Nanobody design against an enediyne antibiotic chromoprotein

A phenylalanine in a short loop between two strands is a landmark of this site on the enediyne antibiotic chromoprotein from Actinomadura. The site also includes glycine-rich strands, a loop with paired asparagines and another with paired aspartates.

Target sequence, possibly a single domain: MAGVTATMGMGLLMGAQTGALADVAPTAPTATVTPSTGLTDGATVQIAASGFGANETLTAGQCATVDGKAACNVNNRTELTTDGSGGASAAMVVNRSFEAVFADDGTFAGTVDCGTAACYIGVGNFSGQGDQVPIGFR

Starting nanobody: QVQLVESGGGLVQPRGSLRLSCAASGFTFSLYTMSWYRQAPGKEREMVSTIGLIFNKANYSDSVKGRFTISRDNAKNTVYLHMNSLKPEDTAVYYCNAKGRYYDPWGQGTQVTVSS

Computed backbone of the complex, before any changes:
Amino acid sequence: MAGVTATMGMGLLMGAQTGALADVAPTAPTATVTPSTGLTDGATVQIAASGFGANETLTAGQCATVDGKAACNVNNRTELTTDGSGGASAAMVVNRSFEAVFADDGTFAGTVDCGTAACYIGVGNFSGQGDQVPIGFR
Amino acid sequence: QVQLVESGGGLVQPRGSLRLSCAASGFTFSLYTMSWYRQAPGKEREMVSTIGLIFNKANYSDSVKGRFTISRDNAKNTVYLHMNSLKPEDTAVYYCNAKGRYYDPWGQGTQVTVSS
């Protein structure tokens, strides 16, 4: 464990990357949603994202899978901008039932009822990285 | 009124770069999938790139993959196409398209010409 000594000045280690970053496996982007169960229609949830790029724009939305594709709430979505460490947080309103559009092409997907469909909060970027957090309504 | 207006086209040298912009009005931009298409003389209009509403990976045609990047700024109601390493075969009129629940508008297009 030769000191992973980050050299901050002009004398940085030649031929070595910043040691702390060079040997660390990338962590997958993740999200948490609080609360994620026992929700009522119109509840506000807190979304926390981590493991993304710094200063990156993410989107979050309430979705279900319809015909094998993500179908998301047209009325409730939010954007998050990550900080220098790749994290972000935001609040979002969730609904038990919502009119949905397909996330990929914007076409109408019908009405989703989270009492019968498995709903989740999706958080991600447009590079294909993200996380999905199941949510449950009482 | 629903409207898309493209800008940023022009004449550029091979291996050059351009950024196209498409400004939207008259609908809730953040709820629409945005796409760029192009049409070269004598050719069919073809998809260049598409960016979804939320966390879906952006898509690119094989001919532009690795050279072009689509992005959107929902605060400015604008979608961009960042075009790098341009080739003469990229010469075309580039069109912006939005698709969502109520509308499927097209812009009037902006000409991109890459000199040979």
């Amino acid at each position: 464990m030769a000191g992973v000594t980050a050299t901050m000045g002009m004398g940085l280690l030649m031929g070595a990357q910043t040691g702390a970053l060079a040997d660390v496996a990338p962590t997958a982007p993740t999200a948490t949603v609080t609360p994620s169960t026992g929700l009522t229609d119109g509840a506000t949830v807190q979304i926390a994202a981590s493991g993304f790029g710094a200063n990156e724009t993410l989107t979050a939305g309430q979705c279900a899978t319809v015909d094998g594709k993500a179908a998301c709430n047209v009325n409730n979505r939010t954007e998050l901008t990550t900080d220098g460490s790749g994290g972000a947080s935001a609040a979002m309103v969730v609904n038990r039932s919502f009119e949905a559009v397909f996330a990929d092409d914007g076409t109408f997907a019908g009405t989703v009822d989270c009492g019968t469909a498995a709903c989740y909060i999706g958080v991600g970027n447009f590079s294909g990285q993200g996380d999905q957090v199941p949510i449950g309504f009482r | 009124q629903v409207q898309l207006v493209e800008s940023g086209g022009g004449l550029v040298q091979p291996r050059g770069s351009l950024r196209l912009s498409c400004a939207a009005s008259g609908f809730t931009f953040s709820l629409y999938t945005m796409s760029w298409y192009r049409q070269a003389p004598g050719k069919e209009r073809e998809m260049v790139s598409t960016i979804g509403l939320i966390f879906n990976k952006a898509n690119y045609s094989d001919s532009v993959k690795g050279r072009f990047t689509i992005s959107r700024d929902n605060a400015k109601n604008t979608v961009y196409l960042h075009m790098n390493s341009l080739k003469p075969e990229d010469t075309a009129v580039y069109y912006c398209n939005a698709k969502g629940r109520y509308y499927d508008p097209w812009g009037q297009g902006t000409q991109v010409t890459v000199s040979s």

All structures and binding outcomes here come from computation, not experiment. Numbering is sequential along each chain rather than by an antibody scheme. Each trial modifies the running best and is compared with it, beginning with the starting nanobody, which cannot be placed confidently on the target.

Trial 1 changes Gly100 to Arg in CDR3, and the modelled interface improves. A definite pose emerges, with the arginine lying against target Val74 and hydrogen bonding to its backbone and to target Asn75. A long hydrogen-bond donor probably anchors the loop where glycine has no side chain to offer. This becomes the running best.

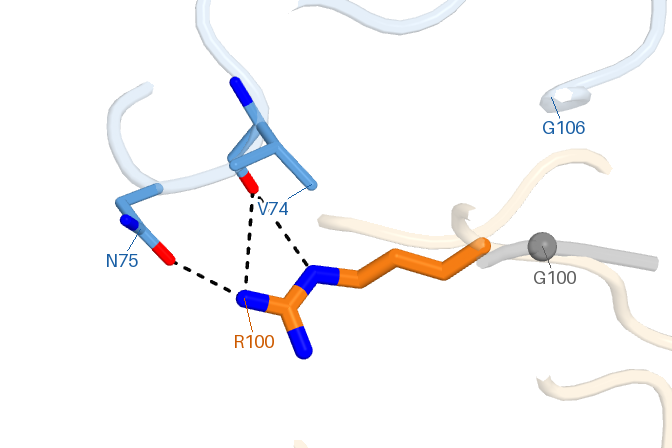
Gly100 to Arg near target Val74, Asn75 and Gly106, with the old residue gray, the new one orange and target residues blue. Only one of the repeated predictions is pictured each time, with dashes for its possible hydrogen bonds; the text goes by what most predictions agree on, which may be fewer bonds.

In trial 2, Arg100 to Phe comes out behind in the prediction. The pose becomes uncertain, plausibly because a phenyl ring cannot supply arginine's hydrogen bonds to target Val74 and Asn75.

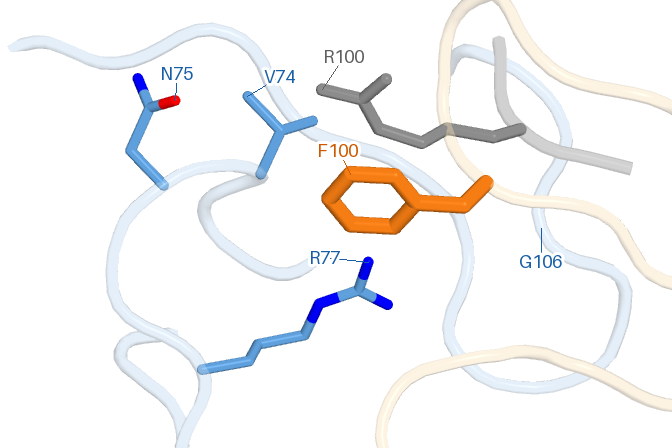
Arg100 to Phe beside target Val74, Asn75, Arg77 and Gly106.

Trial 3, Ile51 to Gly in CDR2, is expected to reduce affinity greatly. The isoleucine rests against target Phe126, and without it no reliable pose is found. Glycine removes that nonpolar surface and may also loosen the base of CDR2.

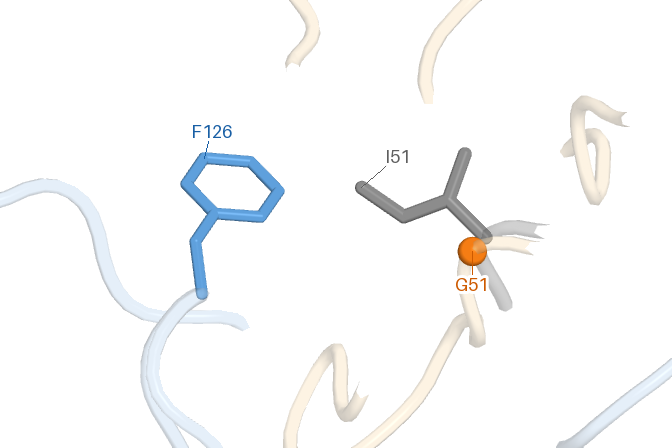
Ile51 to Gly next to target Phe126.

With Arg101 to Trp in CDR3, trial 4, the modelled interface deteriorates sharply. The arginine forms a salt bridge with target Glu99, contacts target Phe108 and pairs backbone to backbone with target Gly106. The variant has no dependable pose, perhaps because the bulky indole cannot fit while satisfying the glutamate.

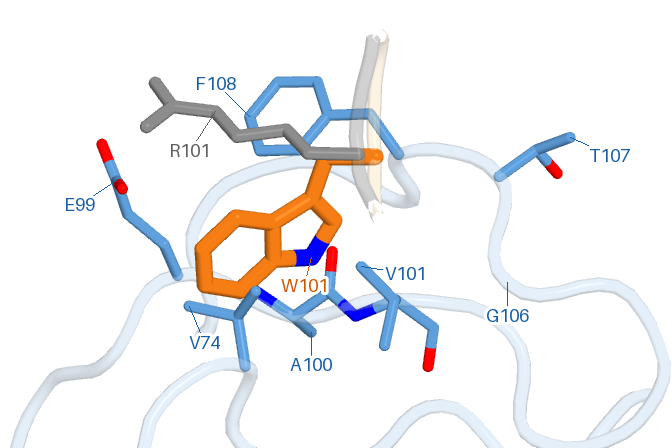
Arg101 to Trp, overlaid on the earlier pose, near target Glu99, Gly106 and Phe108.

Trial 5 combines Thr33 to His in CDR1 with Asn56 to Tyr in CDR2 and comes out behind in the prediction. The threonine touches target Asp105 and hydrogen bonds to the Gly106 backbone, while the asparagine only grazes target Asn125, Phe126 and Gly128. Confidence in the pose is lost; either ring might crowd the interface, but their effects cannot be separated.

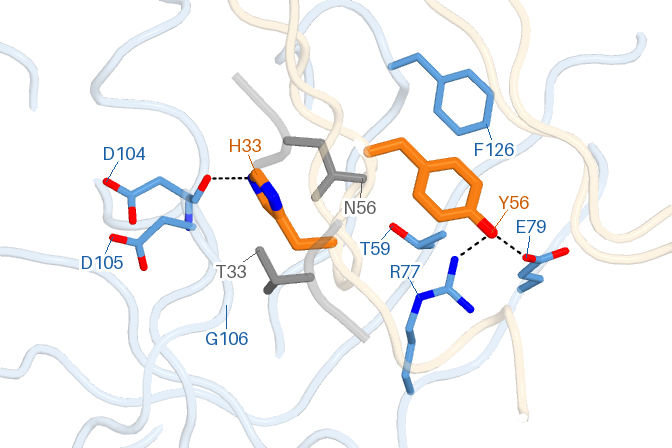
Thr33 to His and Asn56 to Tyr among target Asp104, Asp105, Gly106 and Phe126.

Trial 6 pairs Gly52 to Tyr in CDR2 with Arg100 to Tyr, and predicted binding falls far behind. The glycine skims target Ala103 and Asp104, and the arginine holds target Val74 and Asn75. The variant cannot be placed reliably, which could reflect crowding, lost hydrogen bonds or both.

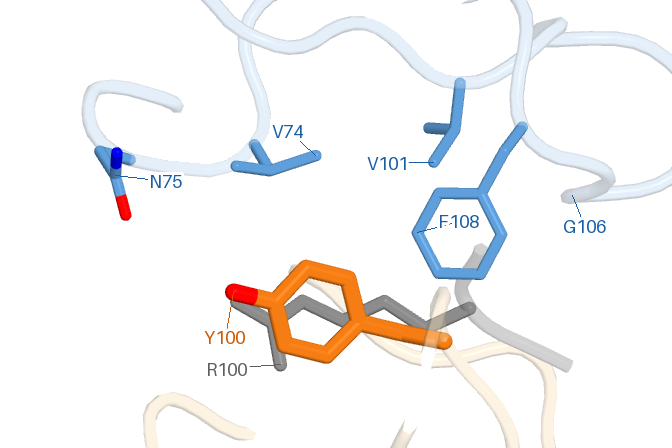
Arg100 to Tyr near target Val74, Asn75 and Val101.

Trial 7 brings Asn56 to Val together with Tyr103 to Asp in CDR3, a pair expected to enhance affinity. Where asparagine brushed the target's Phe126 loop, valine settles against target Ala103 and Asp104. Nanobody position 103 has no steady contact before or after. The compact valine may fit better, but neither replacement is tested alone. Both carry forward.

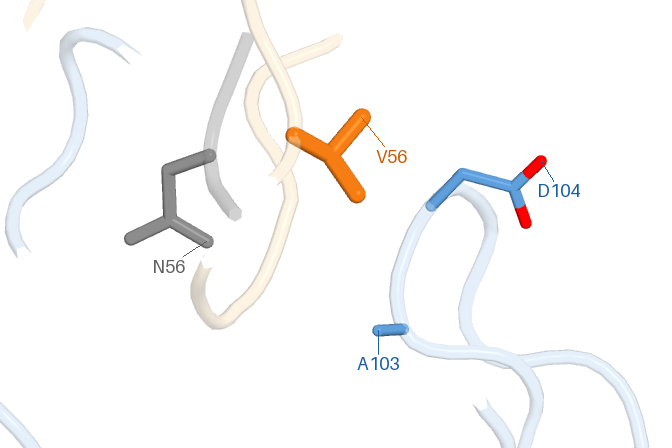
Asn56 to Val by target Ala103 and Asp104, with the old binder overlaid on the new pose.

Arg100 to Leu, in trial 8, comes out far behind in the prediction. No trustworthy pose remains. Leucine could in principle cover target Val74, so the loss suggests that arginine's hydrogen bonds to this loop matter more than nonpolar contact.

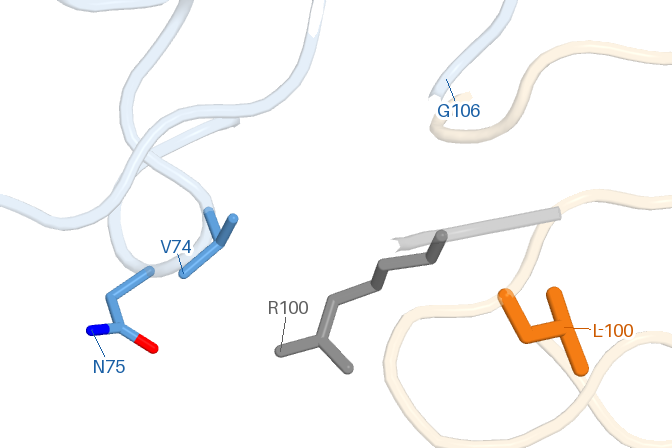
Arg100 to Leu near target Val74, Asn75 and Gly106.

Trial 9 changes Arg101 to Tyr and leaves predicted binding about level. A hydrogen bond to target Glu99 replaces the salt bridge, the Gly106 and Phe108 contacts persist, and the ring adds target Val74 and Val101. Positive charge thus seems dispensable if the side chain fits and bonds to the glutamate. The running best keeps arginine.

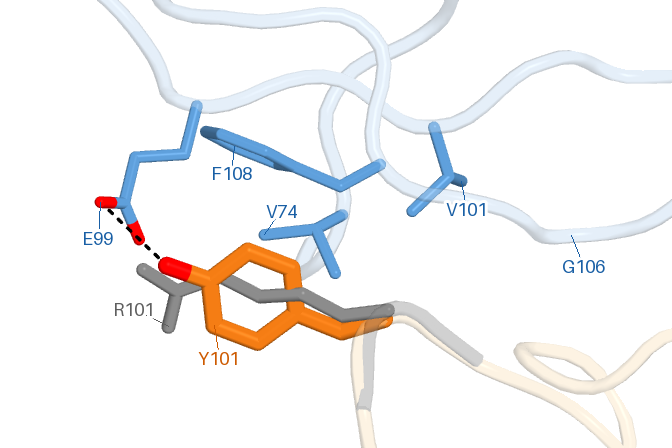
Arg101 to Tyr among target Val74, Glu99, Val101 and Phe108.

In trial 10, Gly52 to Asp makes the modelled interface deteriorate severely. Glycine lightly touches target Ala103, Asp104 and Phe126, whereas aspartate leaves the pose unresolved. There may be little room for a side chain, and a carboxylate could also repel target Asp104.

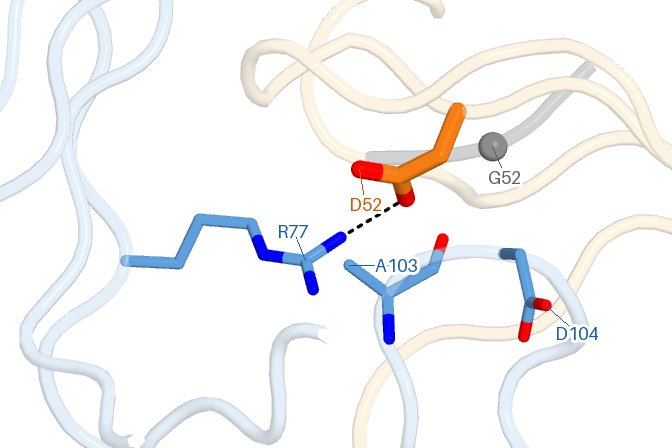
Gly52 to Asp near target Arg77, Ala103 and Asp104.

Trial 11, Thr33 to Arg plus Gly52 to Arg, is expected to reduce affinity substantially. Both positions face the target's acidic loop, with threonine contacting Asp105 and Gly106, yet the arginines yield no credible pose. Bulk may outweigh charge complementarity, though neither replacement can be blamed individually.

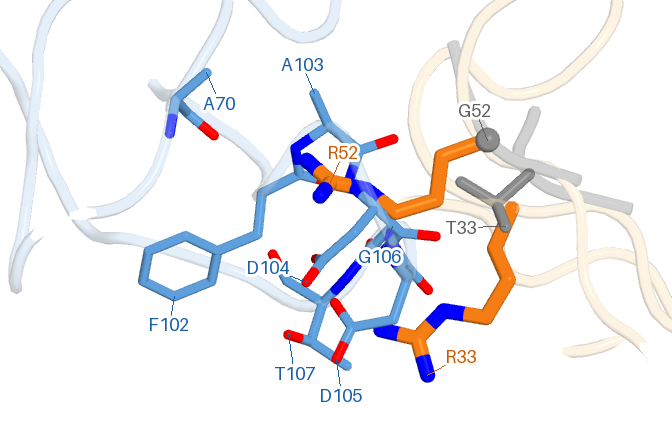
Thr33 to Arg and Gly52 to Arg, overlaid on the earlier pose, by target Ala103, Asp104, Asp105 and Gly106.

Trial 12 changes Tyr102 to Asp in CDR3, and the modelled interface improves greatly. Tyrosine leans on target Phe108, while aspartate has no lasting contact, and nanobody Leu53 loses a backbone hydrogen bond to target Thr59. These contacts do not explain the gain. The variant becomes the running best.

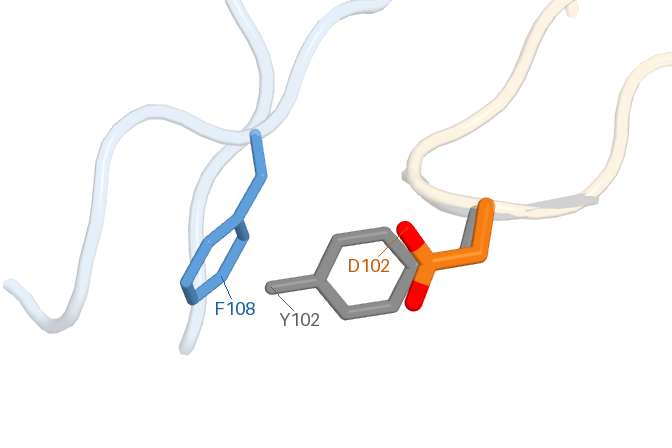
Tyr102 to Asp beside target Phe108.

Leu31 to Tyr in CDR1, trial 13, comes out far behind in the prediction. Both side chains lie along target Asn75, Asn76 and Arg77, and tyrosine adds a hydrogen bond to the Asn75 backbone. Nanobody Leu53 regains its Thr59 bond, and nanobody Phe55 reaches target Val123 and Gln132. The added contacts leave the decline unexplained.

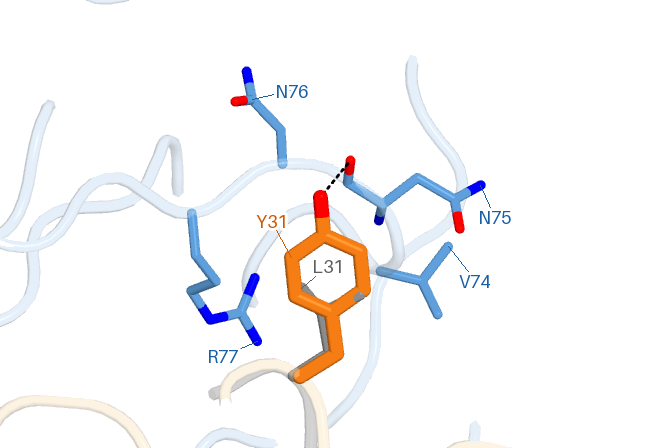
Leu31 to Tyr against target Asn75, Asn76 and Arg77.

In trial 14, Lys57 to Gly in CDR2 is expected to enhance affinity. Both residues merely graze target Ser127 and Gly128, with glycine also near Phe126. The backbone pairing with target Asn125 shifts from nanobody Phe55 to Ile54, and Phe55 gains target Tyr120. Nanobody Ser30 picks up target Arg77 as Leu53 releases it. Glycine probably lets CDR2 reseat itself, and it is carried forward.

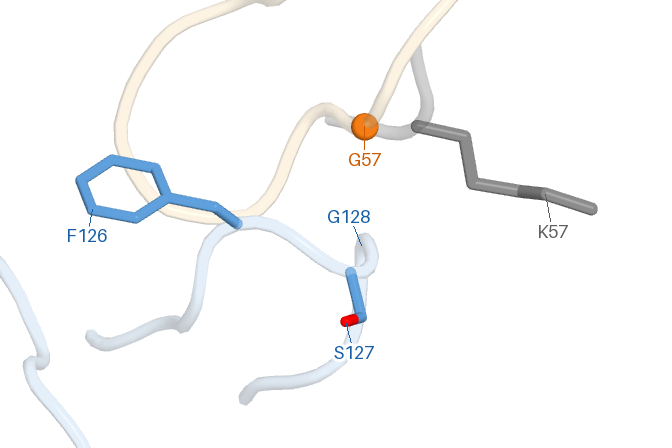
Lys57 to Gly near target Phe126, Ser127 and Gly128.

With Gly57 to Ala in trial 15, the modelled interface deteriorates. The faint local contacts are unchanged, but nanobody Ile54 loses target Gly61, Arg77 and Val123. Since lysine and alanine both trail glycine, backbone freedom is a likely explanation.

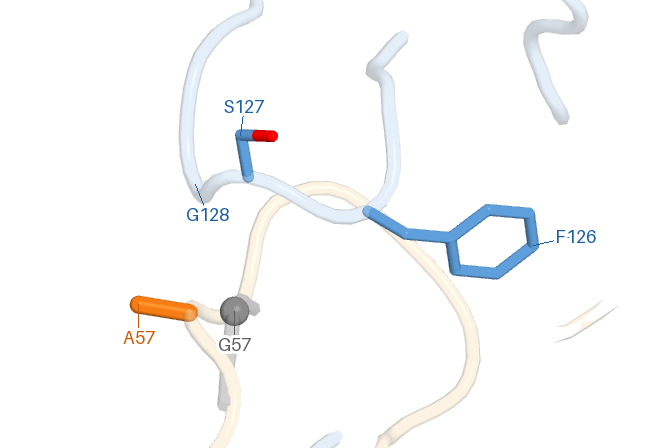
Gly57 to Ala near target Phe126, Ser127 and Gly128.

Trial 16 makes Arg100 to Tyr alone and comes out far behind in the prediction. The ring contacts target Val74 and Val101, but arginine's hydrogen bonds vanish. Nanobody Ser30 loses target Arg77, and Leu31 slips from target Asn75 and Asn76 to Val74. New hydrogen bonds from nanobody Thr33 and Phe55 apparently cannot compensate.

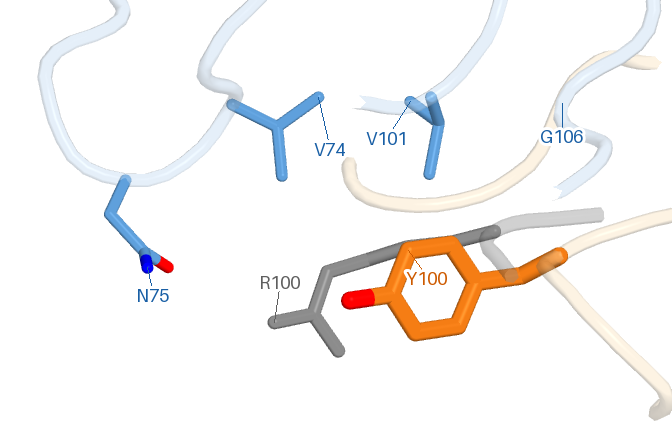
Arg100 to Tyr among target Val74, Asn75, Val101 and Gly106.

Trial 17, Leu53 to Ala in CDR2, is expected to reduce affinity sharply. Leucine rests on target Ala103 and pairs with its backbone; alanine only brushes it and target Thr59, Arg77 and Phe126. Contacts of nanobody Ser30, Thr33, Ile54 and Phe55 also shift, suggesting that leucine's bulk holds the loop in register.

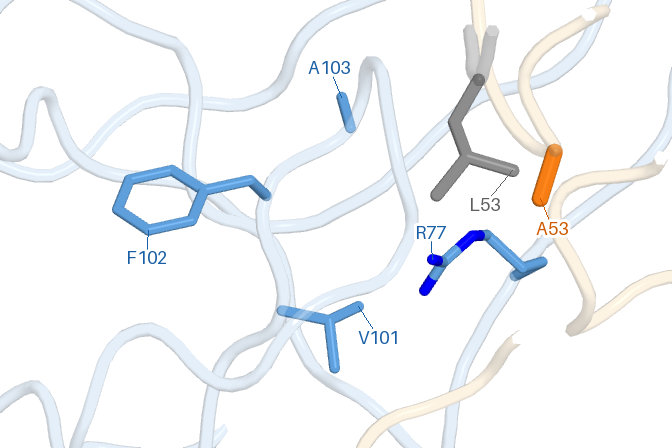
Leu53 to Ala near target Arg77, Val101, Phe102 and Ala103.

Ser30 to Glu in CDR1, trial 18, leaves the prediction essentially unchanged. Serine sits against target Arg77, while glutamate only skirts Arg77 and Glu79 and forms no salt bridge. The opposing charges nearby may offset each other. Serine stays.

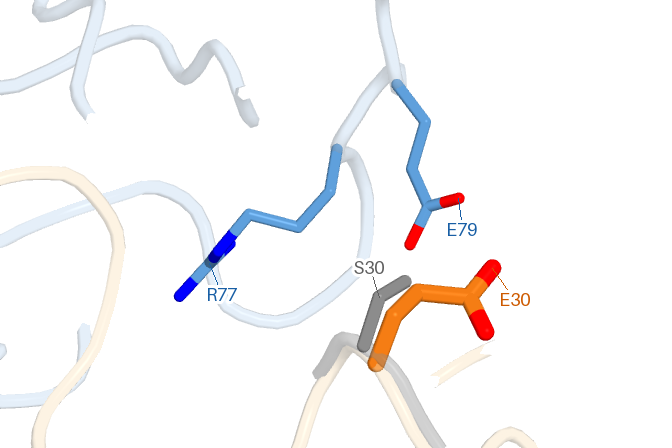
Ser30 to Glu beside target Arg77 and Glu79.

The overall best is the trial 14 design, far ahead of the start in the prediction and with a confident modelled interface. It carries Asn56 to Val, Lys57 to Gly, Gly100 to Arg, Tyr102 to Asp and Tyr103 to Asp.

Final nanobody: QVQLVESGGGLVQPRGSLRLSCAASGFTFSLYTMSWYRQAPGKEREMVSTIGLIFVGANYSDSVKGRFTISRDNAKNTVYLHMNSLKPEDTAVYYCNAKRRDDDPWGQGTQVTVSS

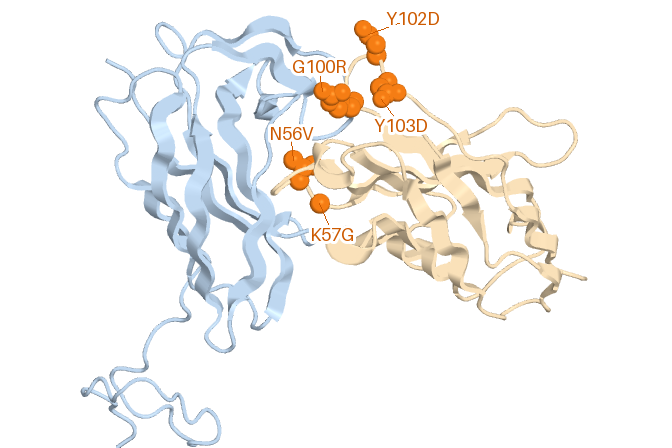
The final complex, with the target pale blue, the binder pale orange and side chains differing from the start as orange spheres.

In CDR3, the predictions favor arginine at 100 to hydrogen bond with target Val74 and Asn75, and arginine or tyrosine at 101 to engage target Glu99. Aspartate is preferred to tyrosine at 102, for unclear reasons. In CDR1, they favor Leu31 along the target's asparagine loop and a small, polar Thr33 at target Asp105.

In CDR2, they favor nonpolar Ile51 and Leu53, with glycine at 52 and 57. Val56 is supported only together with the nanobody's Asp103. Nanobody Ile54 and Phe55 cover the strands around target Gly122, and framework Arg72 and Asn74 meet target Phe126, though these positions go untested.

The predictions discourage aromatics or leucine at nanobody position 100, tryptophan at 101, tyrosine at 31, trimming 51 or 53, and adding side chains at 52 or 57.